Scientist: What is the target?

Colleague: SecB, a protein-export chaperone from Staphylococcus. The modelled site is mostly beta strand, with loops at its edges.

Scientist: The target sequence is MGEVRKDIRFNEPYLKNISFNVNNNFNVEKFEGISEIKLEISKGFEKAFDKENDLKGSSLVSIEIEIGGMEEINPFHIKVEVAAIFEWDNFKPNEVDDYLNINAAAILYSYCRPHISYITSASGLPTYILPFYNFTNNKMNN

The starting binder, a nanobody, is DVQLQASGGGSVQAGGSLRLSCVASQNISRFYVMGWYRQVPGSQRERVALIFRVGTSYAGSVEGRFTISRDNAKNSIYLQMNNLKPEDSAVYYCRAFSRNDYWGQGTQVTVSS

This is the structural model for those sequences.
């Protein structure tokens, strides 16, 4: 285990919600392939700092992933929500914001991957595996 | 399993105070975060106040008026609501998060002008 002087701890990410619907209106002749299925990612966090030491705090972080839909081109519609608690010491507030927006999001996204691959493999359709997503450039310009 | 019992709601005139209580069926030190959310019909449930192991967080609309607190000995959290306004009327839900996300049944708060 590498040694990191900034102390941040998190629990194993927890599956909060999962829904999976096979699309009975799916038209295989209109299907453009697994890589073309729409993927939408939503993330968020709630945080608090120690009253006397703003380098110490905690956050509840969540990610929601939506795949496909009920249009004829989609074989299924999937929603997955995963959450975890992050607790830290010796992190500046702006460093924590970057960590939560980038590192925590990537961690939670990766934990969604096995849930999605398992449930799609059971559908009789090709397994959907979450593609790599780079959270470092996800900042909305507005 | 964990059960959360919320109580303390009621009717009060604007400017008044209420104290909500939430009693957990298990030791609350096991939860990373507990808190209060509220919901009016036709709207999404909104965060009111959270209490983490290290600190608290409040919605801007209630900051300065509401105070969340914890009593580990009684396995309870509380929401002290002062200077209540009609827009604070809602069903208030207690939440606890550890491995799972647990919610109480809610308690109605009604503030009349």
């Amino acid at each position: 285990m590498g040694e990191v002087r900034k102390d941040i701890r998190f629990n194993e990410p927890y599956l909060k919600n999962i829904s999976f619907n096979v699309n009975n209106n799916f038209n295989v002749e209109k299907f453009e392939g697994i890589s073309e299925i729409k993927l939408e990612i939503s993330k968020g966090f709630e945080k608090a700092f120690d009253k006397e030491n703003d380098l110490k705090g905690s956050s509840l972080v969540s990610i929601e992933i939506e795949i496909g839909g009920m249009e004829e081109i989609n074989p299924f519609h999937i929603k997955v929500e995963v959450a975890a608690i992050f607790e830290w010491d010796n992190f500046k507030p702006n460093e924590v914001d970057d960590y939560l927006n980038i590192n925590a999001a990537a961690i939670l996204y990766s934990y969604c991957r096995p849930h999605i691959s398992y449930i799609t493999s059971a559908s009789g359709l090709p397994t959907y595996i979450l593609p790599f997503y780079n959270f470092t450039n996800n900042k909305m310009n507005n | 399993d964990v059960q959360l019992q919320a109580s303390g709601g009621g009717s009060v005139q604007a400017g008044g105070s209420l104290r909500l209580s939430c009693v957990a069926s298990q030791n609350i030190s096991r939860f990373y975060v507990m808190g209060w959310y509220r919901q009016v019909p036709g709207s999404q449930r909104e965060r009111v106040a959270l209490i983490f192991r290290v600190g608290t967080s409040y919605a801007g609309s209630v900051e300065g008026r509401f105070t969340i607190s914890r009593d580990n000995a009684k396995n309870s959290i509380y929401l002290q609501m002062n200077n209540l306004k009609p827009e604070d009327s809602a069903v208030y839900y207690c939440r606890a998060f550890s491995r799972n996300d647990y919610w109480g049944q809610g308690t109605q708060v009604t503030v009349s002008s």

Colleague: Residues are numbered sequentially along each chain, not by an antibody scheme. All structures and binding effects here are computed and would need confirming by experiment. Each candidate is compared with the reference, the best design so far.

Scientist: Does binding get worse or better with tyrosine 32 to isoleucine, in CDR1?

Colleague: Much worse, the predictions say. The tyrosine rests against the target's Asn11 and Ile85, and the variant finds no reliable placement. A shorter side chain may not span that gap.

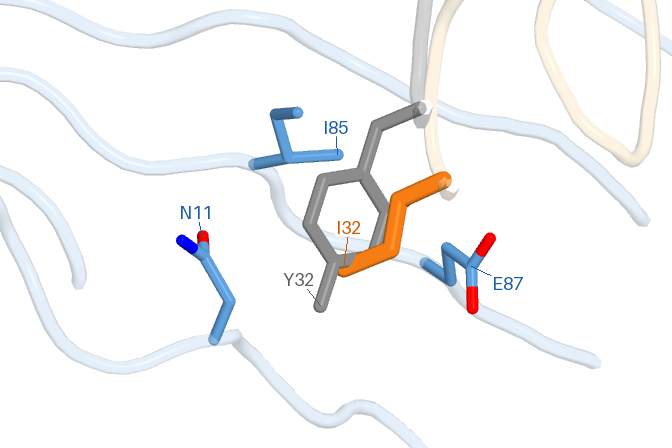
Tyrosine 32 to isoleucine near the target's Asn11 and Ile85, with the old side chain gray, the new one orange and target residues blue. Here and below, any dashes link polar atoms that lie close in one sampled model; only those that persist from model to model count as bonds in the text.

Scientist: Is binding diminished by phenylalanine 52 to threonine in CDR2, with phenylalanine 97 to methionine in CDR3?

Colleague: Yes, greatly in the prediction, which leaves the docking uncertain. Phe52 covers the target's Lys47, Ala48 and Ser58 through Leu60, while Phe97 meets its Tyr14, Leu60, Ala83 and Ile85. Losing either ring could be responsible.

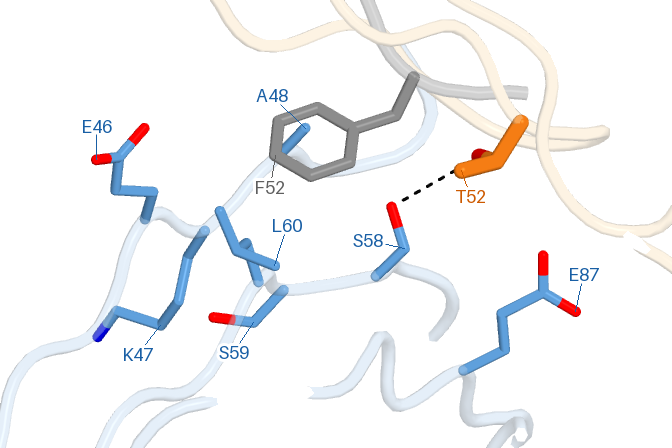
Phenylalanine 52 to threonine beside the target's Ala48, Ser58 and Leu60.

Scientist: Does threonine 56 to glycine, in CDR2, make a weaker or stronger partner?

Colleague: Weaker, as modelled, with no dependable pose. The threonine only grazes the target's Ala48, so contacts explain little. Glycine may loosen the loop.

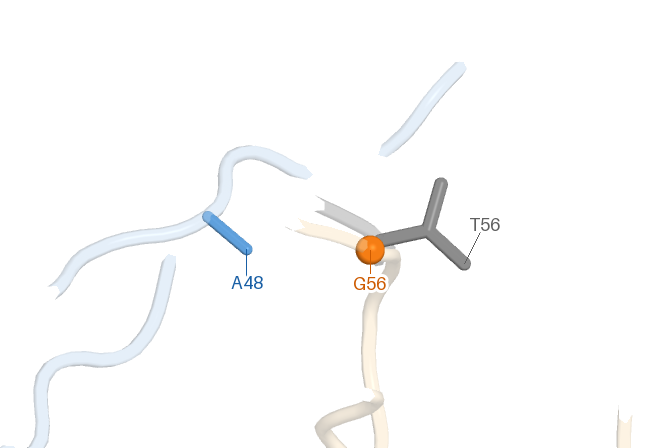
Threonine 56 to glycine near the target's Ala48.

Scientist: Is the candidate with phenylalanine 52 to serine and asparagine 100 to tryptophan a stronger binder?

Colleague: No, it's predicted to be far weaker, and its position is unresolved. Serine gives up the ring's broad coverage, while tryptophan adds bulk where CDR3 meets the target's Tyr14. Either might hurt.

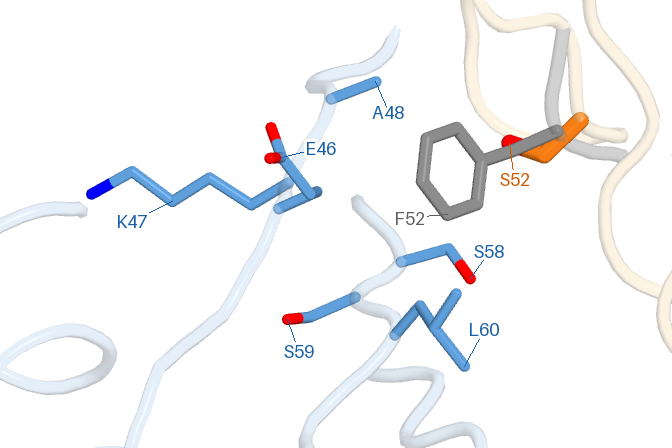
Phenylalanine 52 to serine, laid onto the earlier design's pose, near the target's Ala48, Ser58 and Leu60.

Scientist: Worse or better with threonine 56 to serine and phenylalanine 97 to isoleucine?

Colleague: Better, by prediction, so both swaps enter the reference. Serine still skims the target's Ala48. Isoleucine keeps the greasy contact with its Tyr14 and Leu60 but leaves Ala83 and Ile85. The contacts don't explain the gain or show which swap brings it.

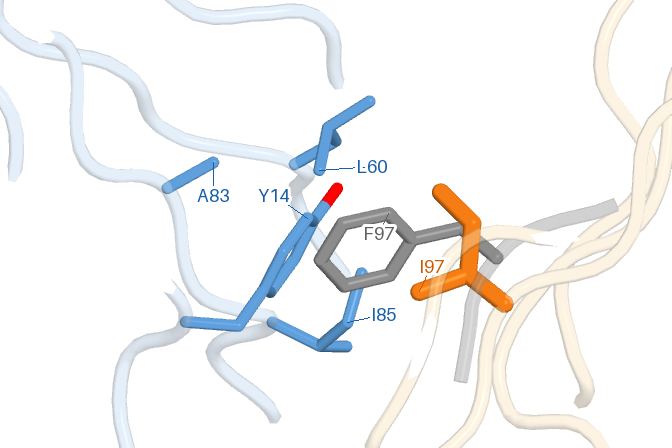
Phenylalanine 97 to isoleucine among the target's Tyr14, Leu60, Ala83 and Ile85.

Scientist: Does valine 54 to glutamate, in CDR2, diminish binding?

Colleague: Yes, sharply in the model, and no clear pose emerges. Valine nestles against the target's Asp50 and Lys56 through Ser58. A negative charge there may be hard to bury, especially beside an aspartate.

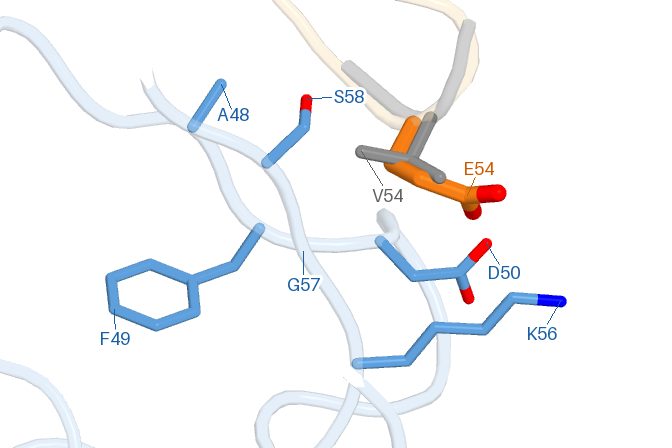
Valine 54 to glutamate near the target's Asp50, Lys56, Gly57 and Ser58.

Scientist: Is the partner weaker or stronger with leucine 50 to asparagine, in CDR2?

Colleague: Stronger, as computed, and it becomes the reference. Leucine merely leans on the target's Glu46, whereas asparagine hydrogen-bonds to it, which plausibly suits a carboxylate better. The binder's Tyr32 also gains a hydrogen bond to the target's Asn11, though CDR3 loses contact with Tyr14 and Leu60.

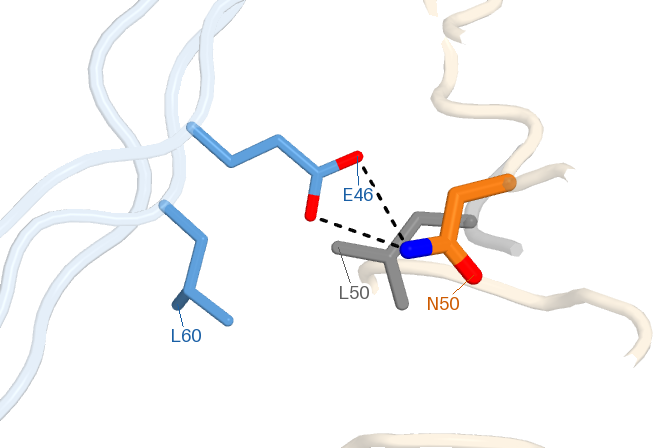
Leucine 50 to asparagine beside the target's Glu46 and Leu60.

Scientist: Do asparagine 50 to tyrosine and serine 57 to glutamate give a stronger binder?

Colleague: No, a weaker one is predicted. Both original residues hydrogen-bond to the target's Glu46. Tyrosine bonds to the target's Lys47 backbone instead, and glutamate lies against its Ala48. Losing those bonds to Glu46 and bringing another acid nearby may both cost something.

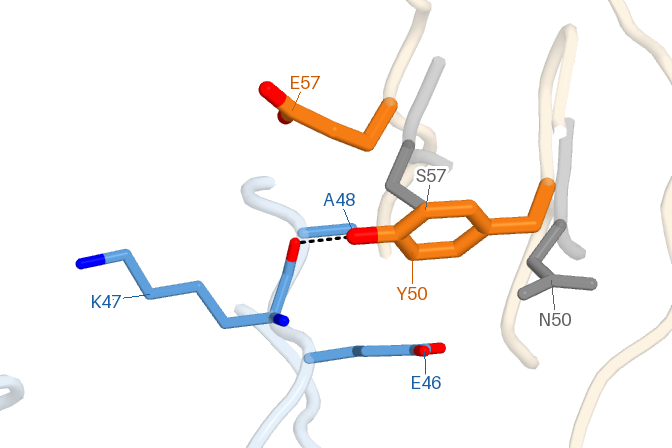
Serine 57 to glutamate and asparagine 50 to tyrosine near the target's Glu46, Lys47 and Ala48.

Scientist: Does binding get worse or better with arginine 53 to valine and arginine 99 to phenylalanine?

Colleague: Far worse, the model suggests, with no settled placement. The binder's Arg53 forms a salt bridge with the target's Glu87, and its Arg99 with Glu12. Neither replacement can pair with an acid, but their costs can't be separated.

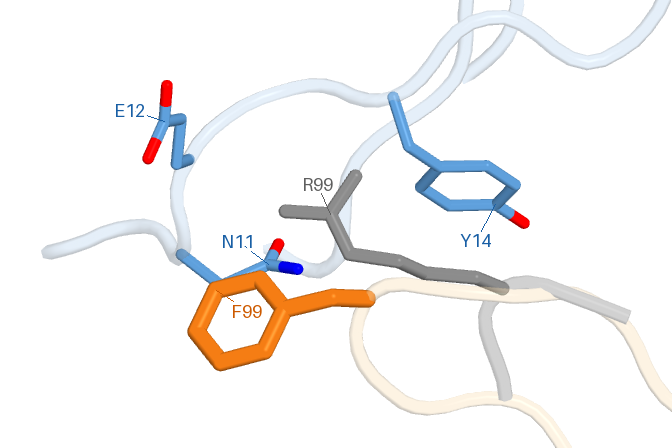
Arginine 99 to phenylalanine near the target's Asn11, Glu12 and Tyr14.

Scientist: Is binding diminished with valine 33 to leucine, in CDR1, and arginine 53 to serine?

Colleague: Yes, it's predicted to drop. Valine only brushes the target's Ile85, while leucine presses against both Ile85 and Leu60. But serine trades the salt bridge to the target's Glu87 for a hydrogen bond, which may outweigh the added packing.

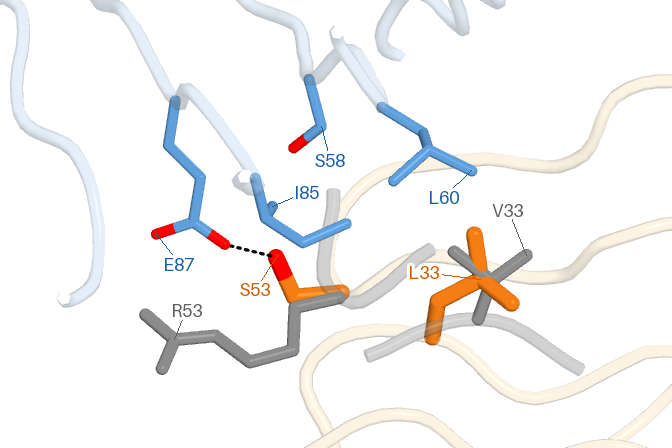
Arginine 53 to serine and valine 33 to leucine near the target's Leu60, Ile85 and Glu87.

Scientist: Weaker or stronger with tyrosine 32 to threonine?

Colleague: Weaker, in the prediction. Threonine still touches the target's Ile85 but loses the hydrogen bond to Asn11 and the contact with Tyr14. As with isoleucine, reach seems to be lacking.

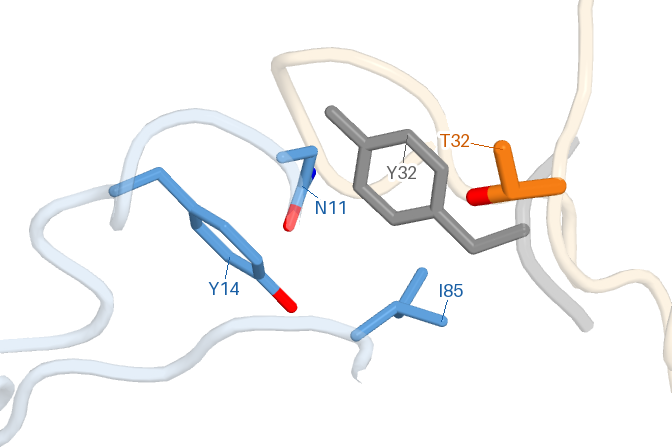
Tyrosine 32 to threonine near the target's Asn11, Tyr14 and Ile85.

Scientist: Do glycine 55 to tyrosine and serine 56 to leucine make a stronger binder?

Colleague: No, a much weaker one is expected, and its docking is unclear. Both original residues lightly touch the target's Ala48 and Phe49. The added bulk may crowd the site or reshape CDR2.

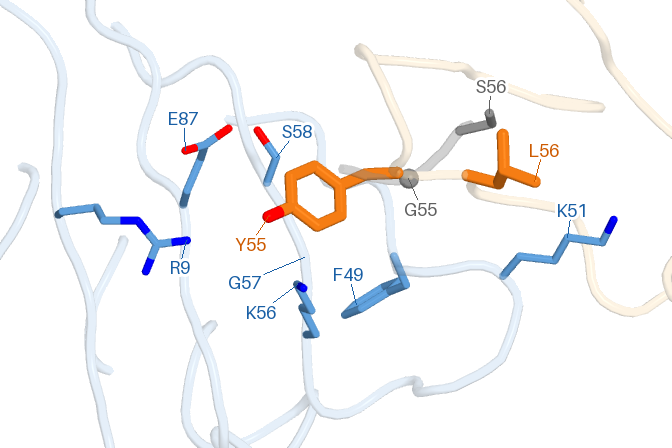
Glycine 55 to tyrosine and serine 56 to leucine near the target's Phe49, Lys56 and Gly57.

Scientist: Worse or better with serine 56 to isoleucine?

Colleague: Better, as modelled, making this the reference. Isoleucine itself hardly meets the target's Ala48, so the benefit may be indirect. The binder's Val33 settles against the target's Ile85, and its Ile97 regains Tyr14 and Leu60, though its Tyr32 loses the bond to Asn11.

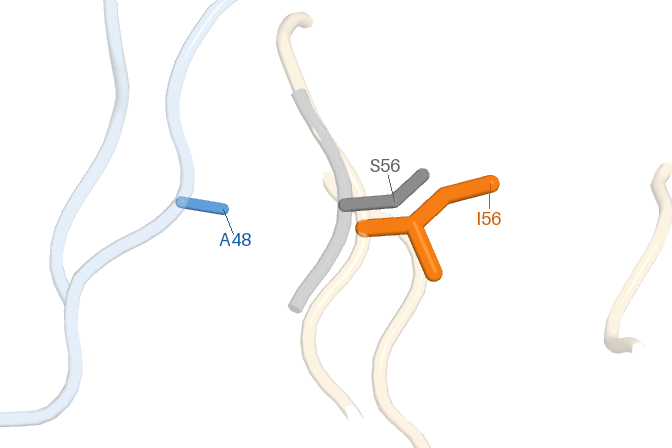
Serine 56 to isoleucine near the target's Ala48.

Scientist: Is binding diminished by glycine 55 to tyrosine alone?

Colleague: Yes, severely in the prediction, again without a trustworthy pose. Glycine makes only glancing contact with the target's Ala48 and Phe49, so it may matter for its smallness or backbone freedom. This swap could account for the earlier pair's result too.

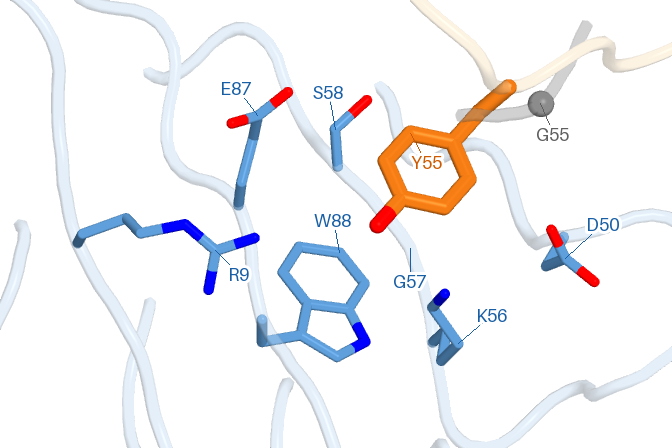
Glycine 55 to tyrosine near the target's Asp50, Lys56 and Gly57.

Scientist: Does isoleucine 97 to tyrosine make a weaker or stronger partner?

Colleague: Weaker, as computed. Tyrosine keeps the target's Tyr14 and Ile85 but loses Leu60. A compact, nonpolar side chain seems to fit this hydrophobic patch better.

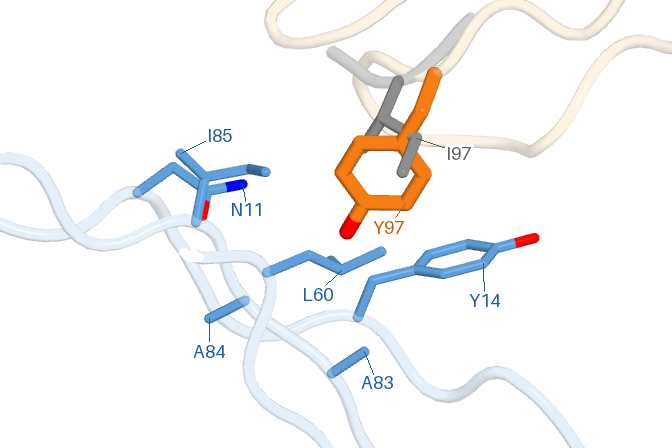
Isoleucine 97 to tyrosine among the target's Tyr14, Leu60 and Ile85.

Scientist: Is the candidate with valine 33 to leucine and asparagine 100 to glycine a stronger binder?

Colleague: Yes, it's predicted to be stronger, and both swaps stay. Leucine adds the target's Leu60 to valine's contact with Ile85, this time with the binder's Arg53 intact. Glycine gives up a faint touch on the target's Tyr14, and the binder's Asp101 now hydrogen-bonds to that tyrosine. Neither swap can be credited alone.

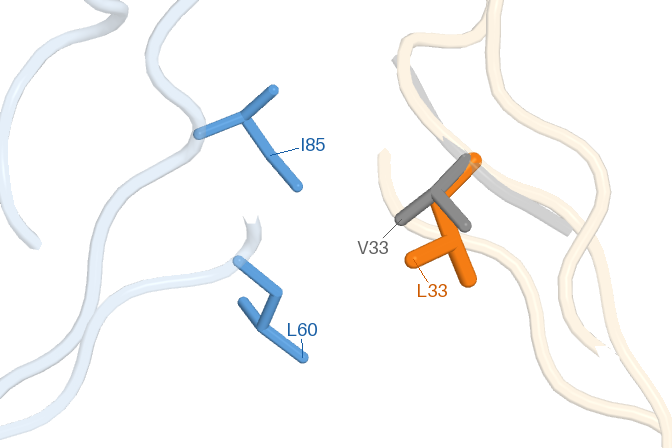
Valine 33 to leucine against the target's Leu60 and Ile85.

Scientist: Which design is best overall?

Colleague: That one, predicted to bind far better than the start, with a confidently modelled interface. It carries Leu33, Asn50, Ile56, Ile97 and Gly100, and reads DVQLQASGGGSVQAGGSLRLSCVASQNISRFYLMGWYRQVPGSQRERVANIFRVGISYAGSVEGRFTISRDNAKNSIYLQMNNLKPEDSAVYYCRAISRGDYWGQGTQVTVSS

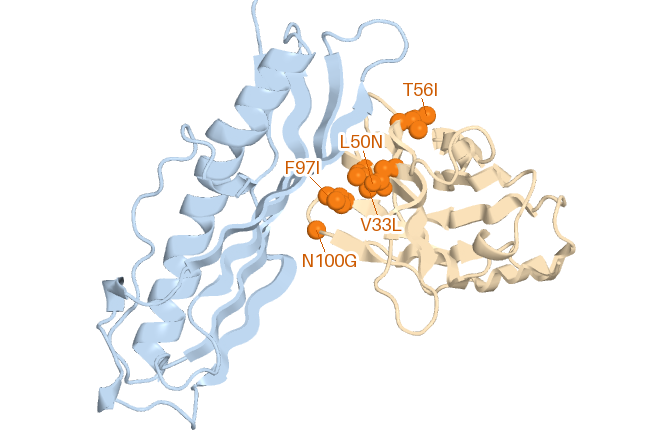
The whole final complex, with the target pale blue, the binder pale orange and side chains that differ from the start as orange spheres.

Scientist: So what does this target want from a binder?

Colleague: The predictions favor nonpolar cover for the target's Tyr14, Leu60 and Ile85, supplied by the binder's Leu33, Ile97 and aromatic Tyr32 and Phe52. Around that patch, they favor partners for the target's acids: the binder's Arg47, Asn50 and Ser57 for Glu46, and its Arg53 for Glu87. In CDR2, they favor a small nonpolar side chain at 54, glycine at 55 and isoleucine at 56.

On the binder, they argue against shortening Tyr32, putting an acid at 54, glycine at 56, or tyrosine at 55 or 97. Shrinking Phe52 or removing Arg53 also looks costly, though those changes appear only alongside other swaps.